Q: How does a nanobody grip a surface where greasy helical patches lie among charged side chains and loops? That is the problem posed by this site on a bacterial DUF2200 domain-containing protein.

Target: MRQSVFDMKFAKIYPALVQKAERKGRIRAEVDEITAWLTGYSFTQIEEALSSDITYGDFLSNAPAYNSRAELIKGKVCGVQVETIEDPLMKRVRQLDKLVDELAKGKSLEEIKR

Starting nanobody: QVQLVESGGGMVQPGGSLRLSCAASGFKISKYDMSWVRRAPGKGPEWVSTILAYYGIASYADSVKGRFTISRDNAKNTLYLQMNSLKPEDTALYYCATSDPFYDTEYLHWGQGTQVTVSS

Predicted starting complex, target first:
């Protein structure tokens, strides 16, 4: 009955990601843009997911056109090299985390979107 | 060399409060999902609460929502459980435990537990 990151609601996780970026002077729209680039969701679909009970795991696994360039996302987040993660769904979790981290560290959207 | 040491348990009357602590050594609690799990006499382990490593978001079993609060102090490497409005059914041995934030695994490390007894 322990909740994993996959079982938590997208509406609980995504605001935490937005907040990480906003603390560094970035805006929600930029987080939405990198999320859309990574997952293939539209801005409207992201808003619909935020208004629903969808889990974070289902949000990521149901991505309509997950970007093949996600394989170019490399480096550490939370102490782990993203490219070394074996579990496909956990890799998607950390790929988005890495992009938000780059946004928070001042990278341009052009640099983040590989 | 991983060690988890729980403290703060004791006897309290119904409606009372306790604050449990879990001091961790040999690893940084900020890198793991941290949980409280309890075991009542004659029963198996029951998940109580988890705080996620990266997001810092807490979750709770329905039986404790609104009464218990999990928190952590990364600088002190210590996990806490504030327990309010305690009921006799909260009587149990309380453990802190770690789980891998990257994989959905069983608990990796456990403490020895601290006893909480709620009775008049």
């Amino acid at each position: 009955m322990r909740q994993s990151v996959f079982d938590m609601k997208f509406a609980k996780i995504y605001p935490a990601l937005v907040q990480k970026a906003e603390r560094k002077g970035r805006i929600r729209a930029e987080v939405d843009e990198i999320t859309a680039w990574l997952t293939g969701y539209s801005f409207t679909q992201i808003e619909e997911a935020l208004s629903s009970d969808i889990t974070y795991g289902d949000f990521l696994s149901n991505a309509p056109a997950y970007n093949s360039r996600a394989e170019l996302i490399k480096g550490k987040v939370c102490g782990v090299q993203v490219e070394t993660i074996e579990d496909p769904l956990m890799k998607r979790v950390r790929q988005l985390d890495k992009l938000v981290d780059e946004l928070a560290k001042g990278k341009s959207l052009e640099e983040i979107k590989r | 060399q991983v060690q988890l040491v729980e403290s703060g348990g004791g006897m309290v009357q119904p409606g009372g409060s306790l604050r449990l602590s879990c001091a961790a050594s040999g690893f940084k609690i900020s890198k793991y999902d941290m949980s409280w799990v309890r075991r009542a006499p004659g029963k198996g382990p029951e998940w109580v609460s988890t705080i996620l490593a990266y997001y810092g978001i807490a979750s709770y079993a329905d039986s404790v929502k609104g009464r218990f609060t999990i928190s952590r102090d990364n600088a002190k490497n210590t996990l806490y459980l504030q327990m309010n409005s305690l009921k006799p059914e909260d009587t149990a041995l309380y453990y802190c435990a770690t789980s891998d934030p990257f994989y959905d695994t069983e608990y990796l490390h456990w403490g020895q537990g601290t006893q909480v007894t709620v009775s008049s």

A: It has to cover nonpolar surface while leaving polar groups a partner or access to water. Every structure and binding outcome here is computed, not measured. Numbering is sequential along each chain, mutations are always in the binder, and each step is compared with the reference, the best design so far.

Q: L52 in CDR2 rests against target M8. Is predicted binding stronger or weaker with L52D?

A: Much weaker, and the binder cannot be placed reliably. A carboxylate is probably costly to bury against methionine.

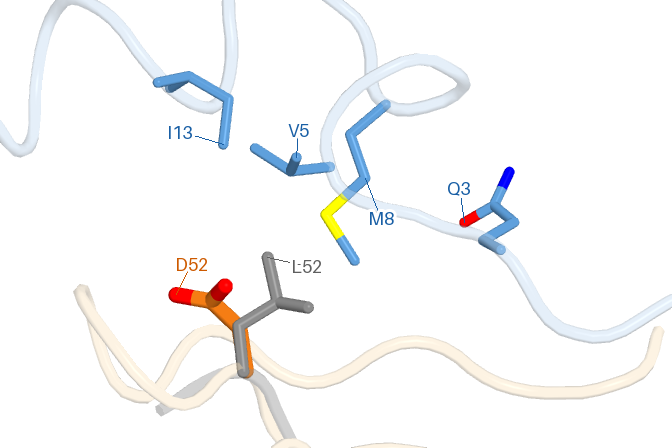
L52D overlaid on the earlier pose near target M8, with the old side chain gray, the new one orange and target residues blue. These views use one predicted model apiece and draw its polar contacts as dashes; a bond that most other predictions lack is treated as absent in the text.

Q: Y55 in CDR2 lies against target V5, I13 and L17 and hydrogen-bonds to D97. Does Y55F make a worse binder than the reference?

A: Yes, it is predicted to bind far worse, with no dependable pose. Phenylalanine lacks only the hydroxyl, which suggests that the bond to target D97 matters.

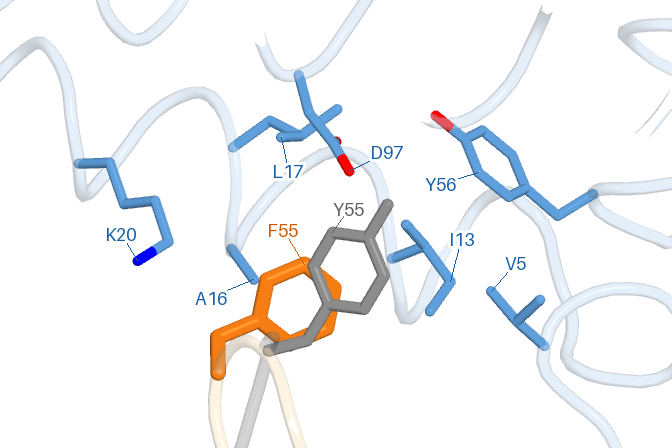
Y55F overlaid on the earlier pose near target I13, L17 and D97.

Q: P101 in CDR3 only grazes target M90 and R94. Is P101W positive, negative or null for predicted affinity?

A: Negative, most likely. No clear binding mode emerges; the loop may miss proline's rigidity or lack room for tryptophan.

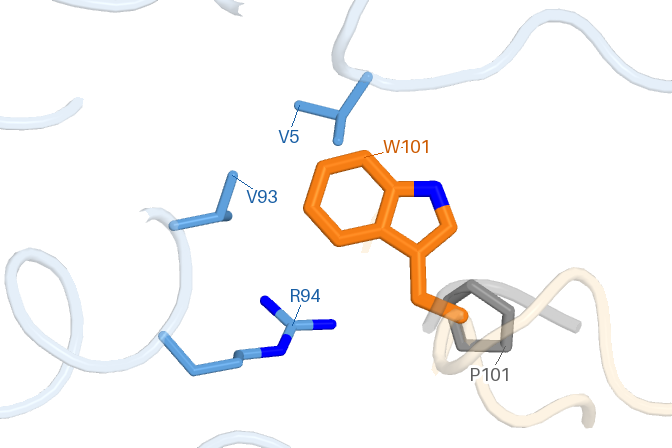
P101W with target V5, V93 and R94.

Q: Y55G removes both the ring beside target I13 and the hydroxyl bonded to D97. What is the expected consequence for binding?

A: A steep decline, with placement uncertain. Glycine presumably leaves the nonpolar patch uncovered and loosens CDR2.

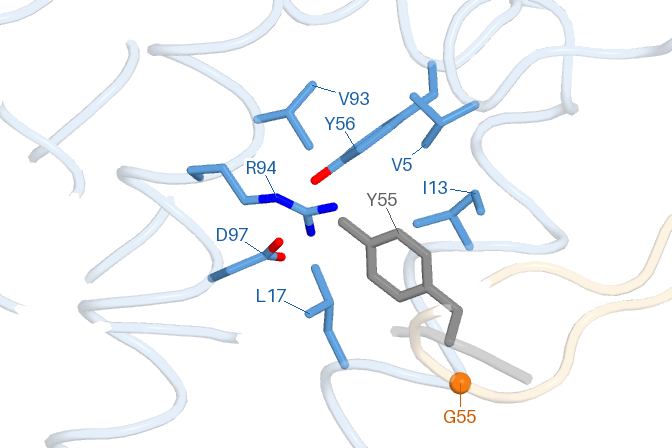
Y55G overlaid on the earlier pose near target V5, I13 and D97.

Q: I57 in CDR2 contacts K12, I13 and A16 on a target helix. Stronger or weaker with I57N?

A: Far weaker in the prediction, which offers no convincing complex. An amide is probably too polar for this patch of hydrocarbon.

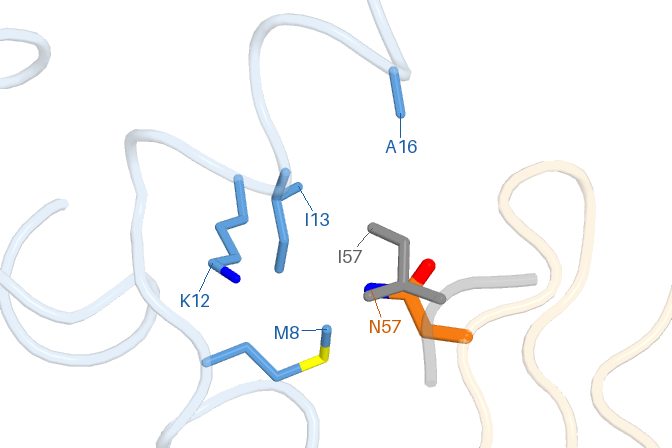
I57N with target K12, I13 and A16.

Q: Y55F/S59V alters the tyrosine bonded to target D97 and the CDR2 serine touching target Q3. Is this a worse binder?

A: Yes, far worse as modelled, and without a settled pose. Y55F alone already does this, so valine offers no rescue, and its own effect is unknown.

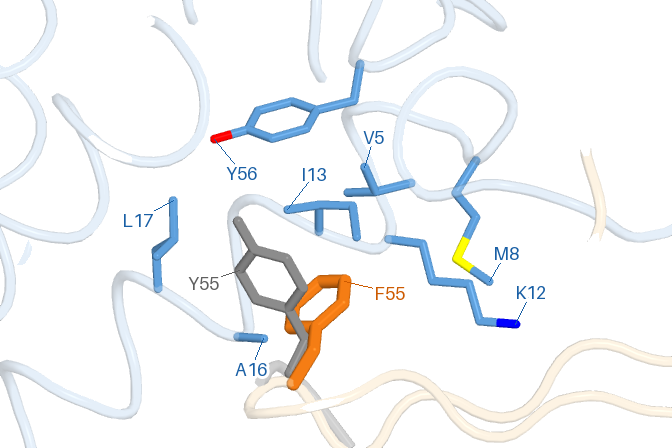
Y55F from the double variant, overlaid on the earlier pose near target V5, I13 and L17.

Q: K31 in CDR1 has no consistent partner, while D104 in CDR3 forms a salt bridge with target R2. How does K31F/D104P rate for affinity?

A: Strongly positive, the prediction says, and it becomes the reference. F31 lies against target C78 and G79, P104 holds target R2 through a backbone hydrogen bond, and I57 picks up target M8. The ring may add buried surface while proline steadies CDR3, but neither mutation can be credited separately.

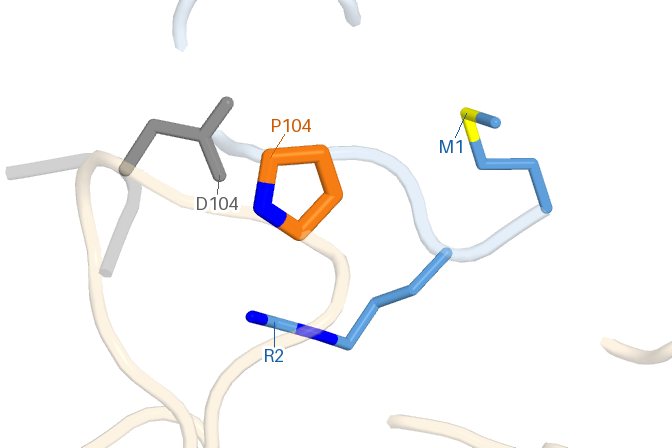
D104P near target M1 and R2, with the old binder overlaid on the new pose.

Q: I57 now touches target M8, K12, I13 and A16. What is I57V expected to bring?

A: Improvement, so it joins the reference. V57 keeps only target K12, but L52 gains target I13, Y54 gains target L17 and S59 gains target M8, while Y55 loses target V5. A shorter nonpolar side chain may let its neighbours settle closer.

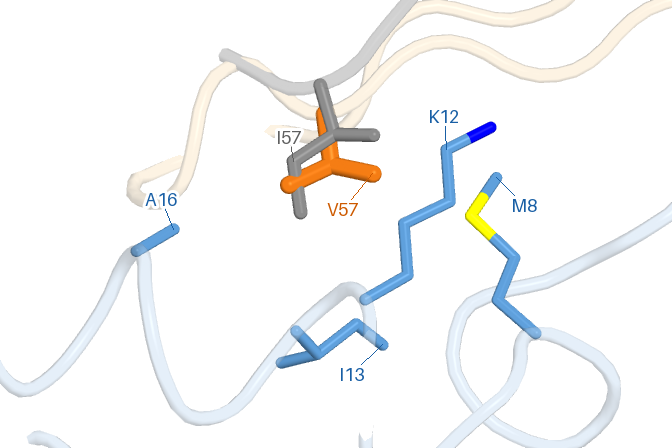
I57V with target M8, K12, I13 and A16.

Q: V57A trims the side chain resting on target K12 further. Stronger or weaker?

A: Weaker, by prediction. A57 merely brushes target M8, K12 and I13, and among other shifts P104 loses its packing against target F6 and M90. Valine seems the best fit tried here, with alanine too small to reach.

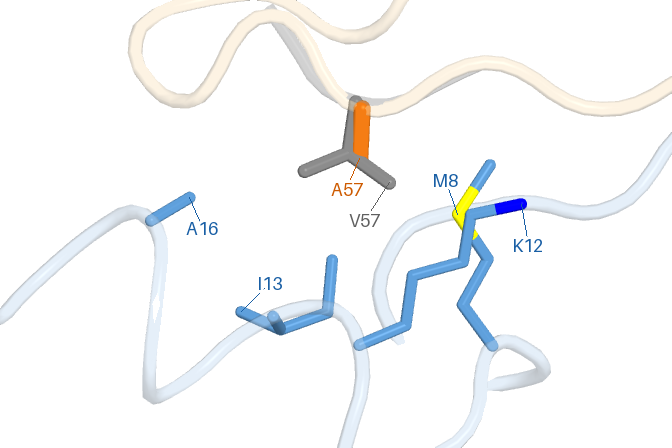
V57A with target M8, K12 and I13.

Q: In the reference, L52 nestles among target V5, M8 and I13. Does L52W bind worse?

A: Yes, much worse in the model. W52 lies along target Q3, S4, V5 and M8, leaving I13, and F31 loses target C78. The bulky ring probably disturbs the fit despite being hydrophobic.

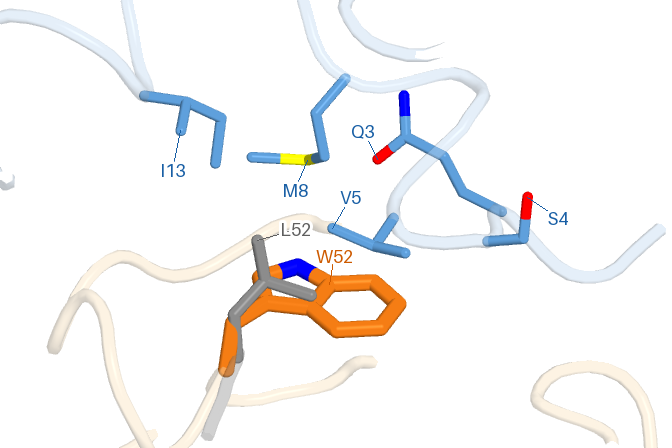
L52W with target Q3, S4, V5, M8 and I13.

Q: T50K/L52H changes that leucine along with a CDR2 threonine that skims target R2, Q3 and M8. Positive, negative or null?

A: Strongly negative for predicted affinity, with no trustworthy pose. Lysine may repel target R2, and histidine may be too polar for leucine's place, but their effects cannot be separated.

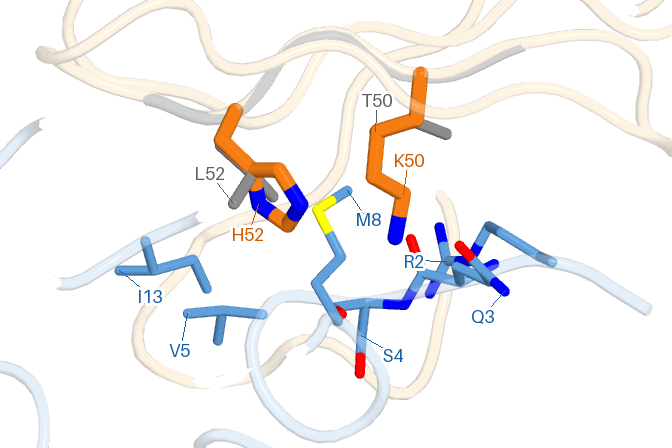
T50K/L52H overlaid on the earlier pose near target R2, Q3 and M8.

Q: In CDR3, Y103 touches target D87, and P104 contacts target R2, F6 and M90. What follows from Y103E/P104E?

A: A large predicted decline, leaving the binding mode unresolved. Two carboxylates near target D87 and a nonpolar patch plausibly bring repulsion and a cost for shedding water.

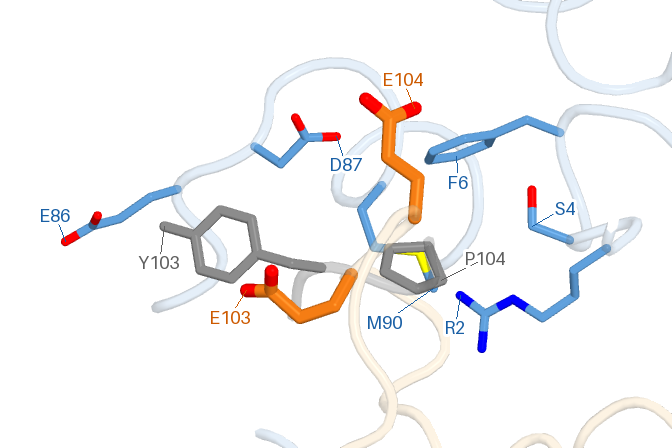
Y103E/P104E overlaid on the earlier pose near target F6, D87 and M90.

Q: Y54 in CDR2 sits among target L17, K20, V77, C78 and D97, with hydrogen bonds involving backbone to K20 and D97. Is Y54N stronger or weaker?

A: Much weaker, as computed. N54 still hydrogen-bonds to target K20 and D97 and touches C78, but gives up L17 and V77. Polar bonds apparently cannot replace the ring's packing.

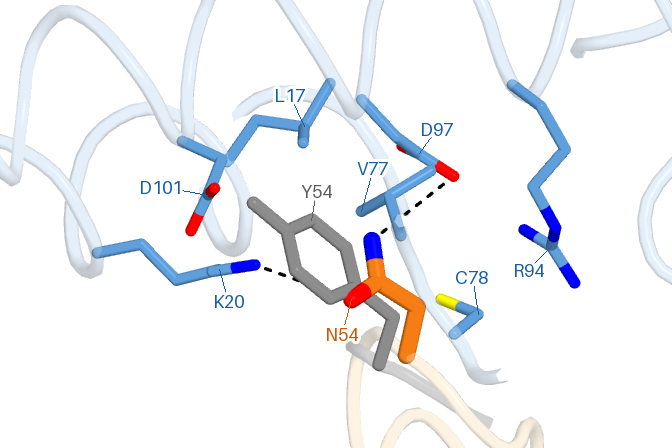
Y54N with target L17, K20, V77, C78 and D97.

Q: P104E alone replaces the proline beside target R2, F6 and M90. Is that worse than the reference?

A: Yes, predicted binding is far worse and no pose is reliable, so this mutation is harmful even without Y103E. The starting aspartate pairs with target R2, so charge alone is an unlikely explanation; losing proline's shape and packing may matter more.

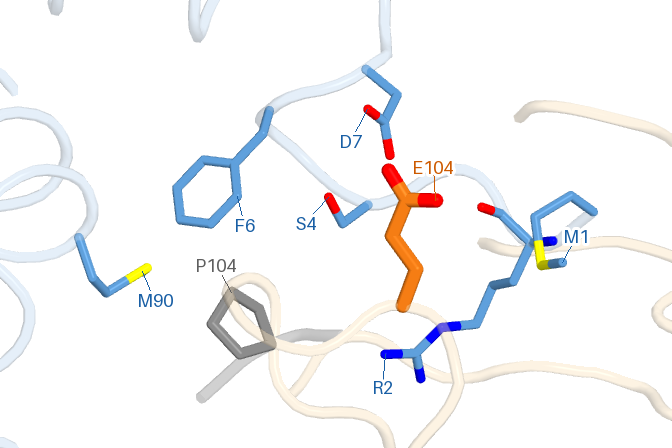
P104E overlaid on the earlier pose near target R2, F6 and M90.

Q: P101 now makes only glancing contact with target V80 and M90. How does P101D rate?

A: Very negative for modelled affinity. The aspartate scarcely reaches target C78, while L52 loses target I13, P104 loses target F6, and A58 loses its backbone bond to target K12. Taken with P101W, this suggests that proline shapes the loop for other contacts.

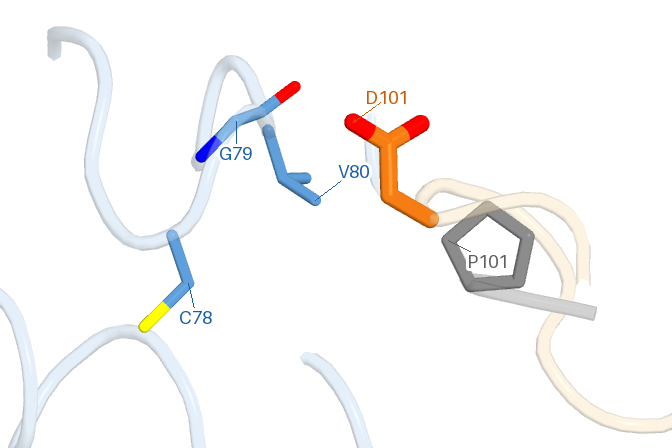
P101D with target C78, G79 and V80.

Q: Y107 in CDR3 leans on target R2. What is predicted for Y107Q?

A: Decline. Q107 hardly meets the arginine, and CDR2 contacts reshuffle. An aromatic face probably supports arginine better than a flexible amide does.

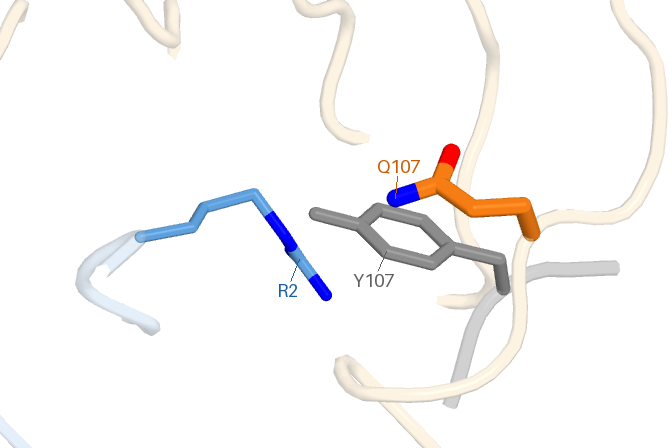
Y107Q with target R2.

Q: Y54K replaces the ring lying between target L17, K20, V77 and D97. Stronger or weaker?

A: The prediction is far weaker. K54 forms a salt bridge with target D101 and touches C78 and D97, but loses L17, K20 and V77. As with asparagine, a polar interaction seems poor compensation for broad aromatic contact.

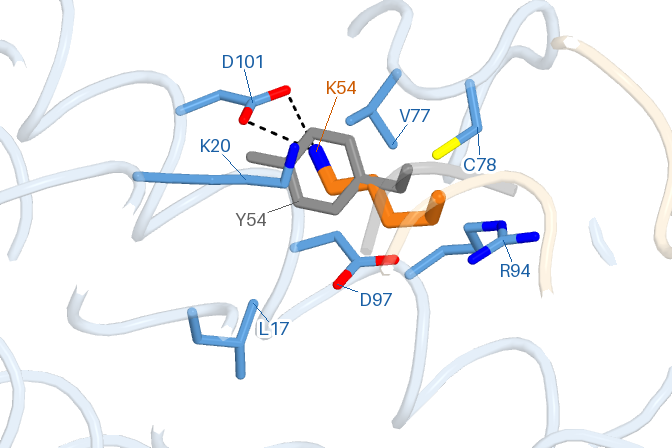
Y54K with target K20, C78, D97 and D101.

Q: D33 in CDR1 is just within reach of target V5. Does D33N make a worse binder?

A: No, it is predicted to bind better and becomes the reference. N33 only brushes target Q3, so its own contacts do not explain the gain. Elsewhere, P101 gains a backbone-to-backbone hydrogen bond with target V5, Y55 regains that valine, and Y54 bonds to target D101. Meanwhile L52 loses target V5 and I13, and framework W47 loses target R2. Removing a charge may make close approach less costly.

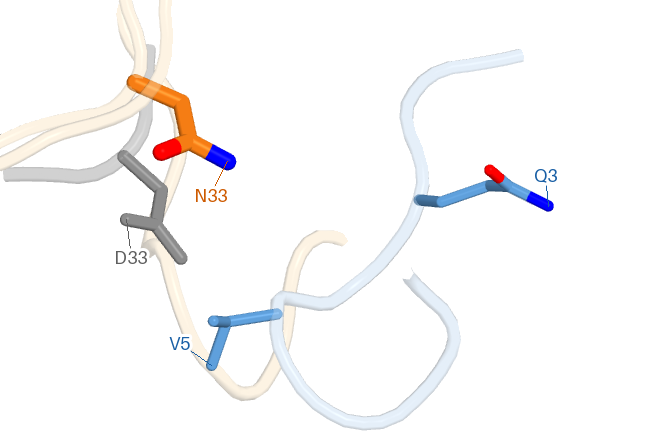
D33N with target Q3 and V5.

Q: F102 in CDR3 is surrounded by target V5, F6, M90, V93 and R94, with a backbone hydrogen bond to S4. Is F102D positive, negative or null?

A: Sharply negative for expected affinity. The binder adopts a different pose, where D102 makes a backbone hydrogen bond to target K20 and a salt bridge with target R23. The largely nonpolar pocket probably cannot accommodate a carboxylate in place of the ring.

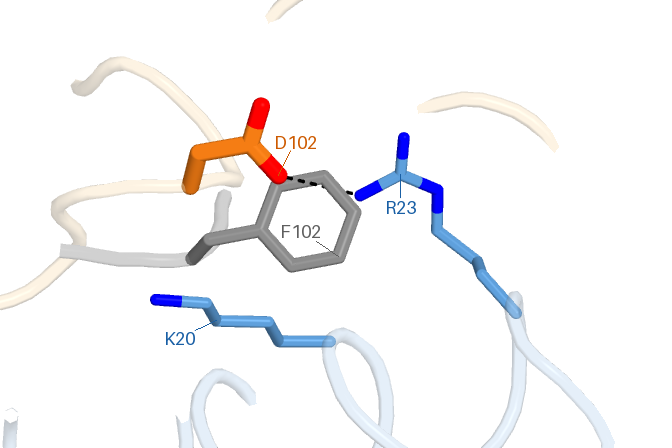
F102D near target K20 and R23, with the old binder overlaid on the new pose.

Q: Which design ranks best overall?

A: K31F/D33N/I57V/D104P, which is predicted to bind far better than the start and has a confidently modelled interface.

Its sequence: QVQLVESGGGMVQPGGSLRLSCAASGFKISFYNMSWVRRAPGKGPEWVSTILAYYGVASYADSVKGRFTISRDNAKNTLYLQMNSLKPEDTALYYCATSDPFYPTEYLHWGQGTQVTVSS

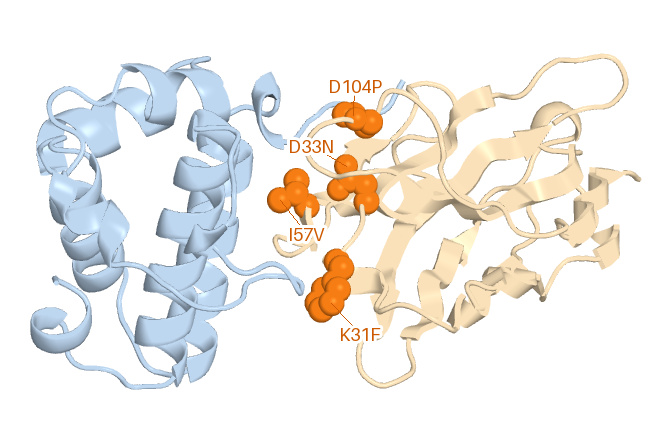
The whole final complex, with the target pale blue, the binder pale orange and side chains that differ from the start as orange spheres.

Q: What does this target want from a binder?

A: The predictions favor three aromatic anchors: Y54 against target K20, V77 and C78; Y55 over target V5, I13 and L17, with its hydroxyl on D97; and F102 in the pocket around target F6, M90 and V93. Beside them they favor moderately sized nonpolar side chains, leucine at 52 and valine at 57, with proline at 101, tyrosine at 107 against target R2, and neutral asparagine over aspartate at 33. F31 and P104 are favored as a pair, meeting the target loops at C78 and R2 respectively.

They disfavor acids at binder positions 52, 101, 102 and 104, tryptophan at 52 or 101, a polar or very small residue at 57, and loss of the Y55 hydroxyl. Trading an anchoring ring for a polar side chain also lowers predicted binding, even when a new salt bridge forms.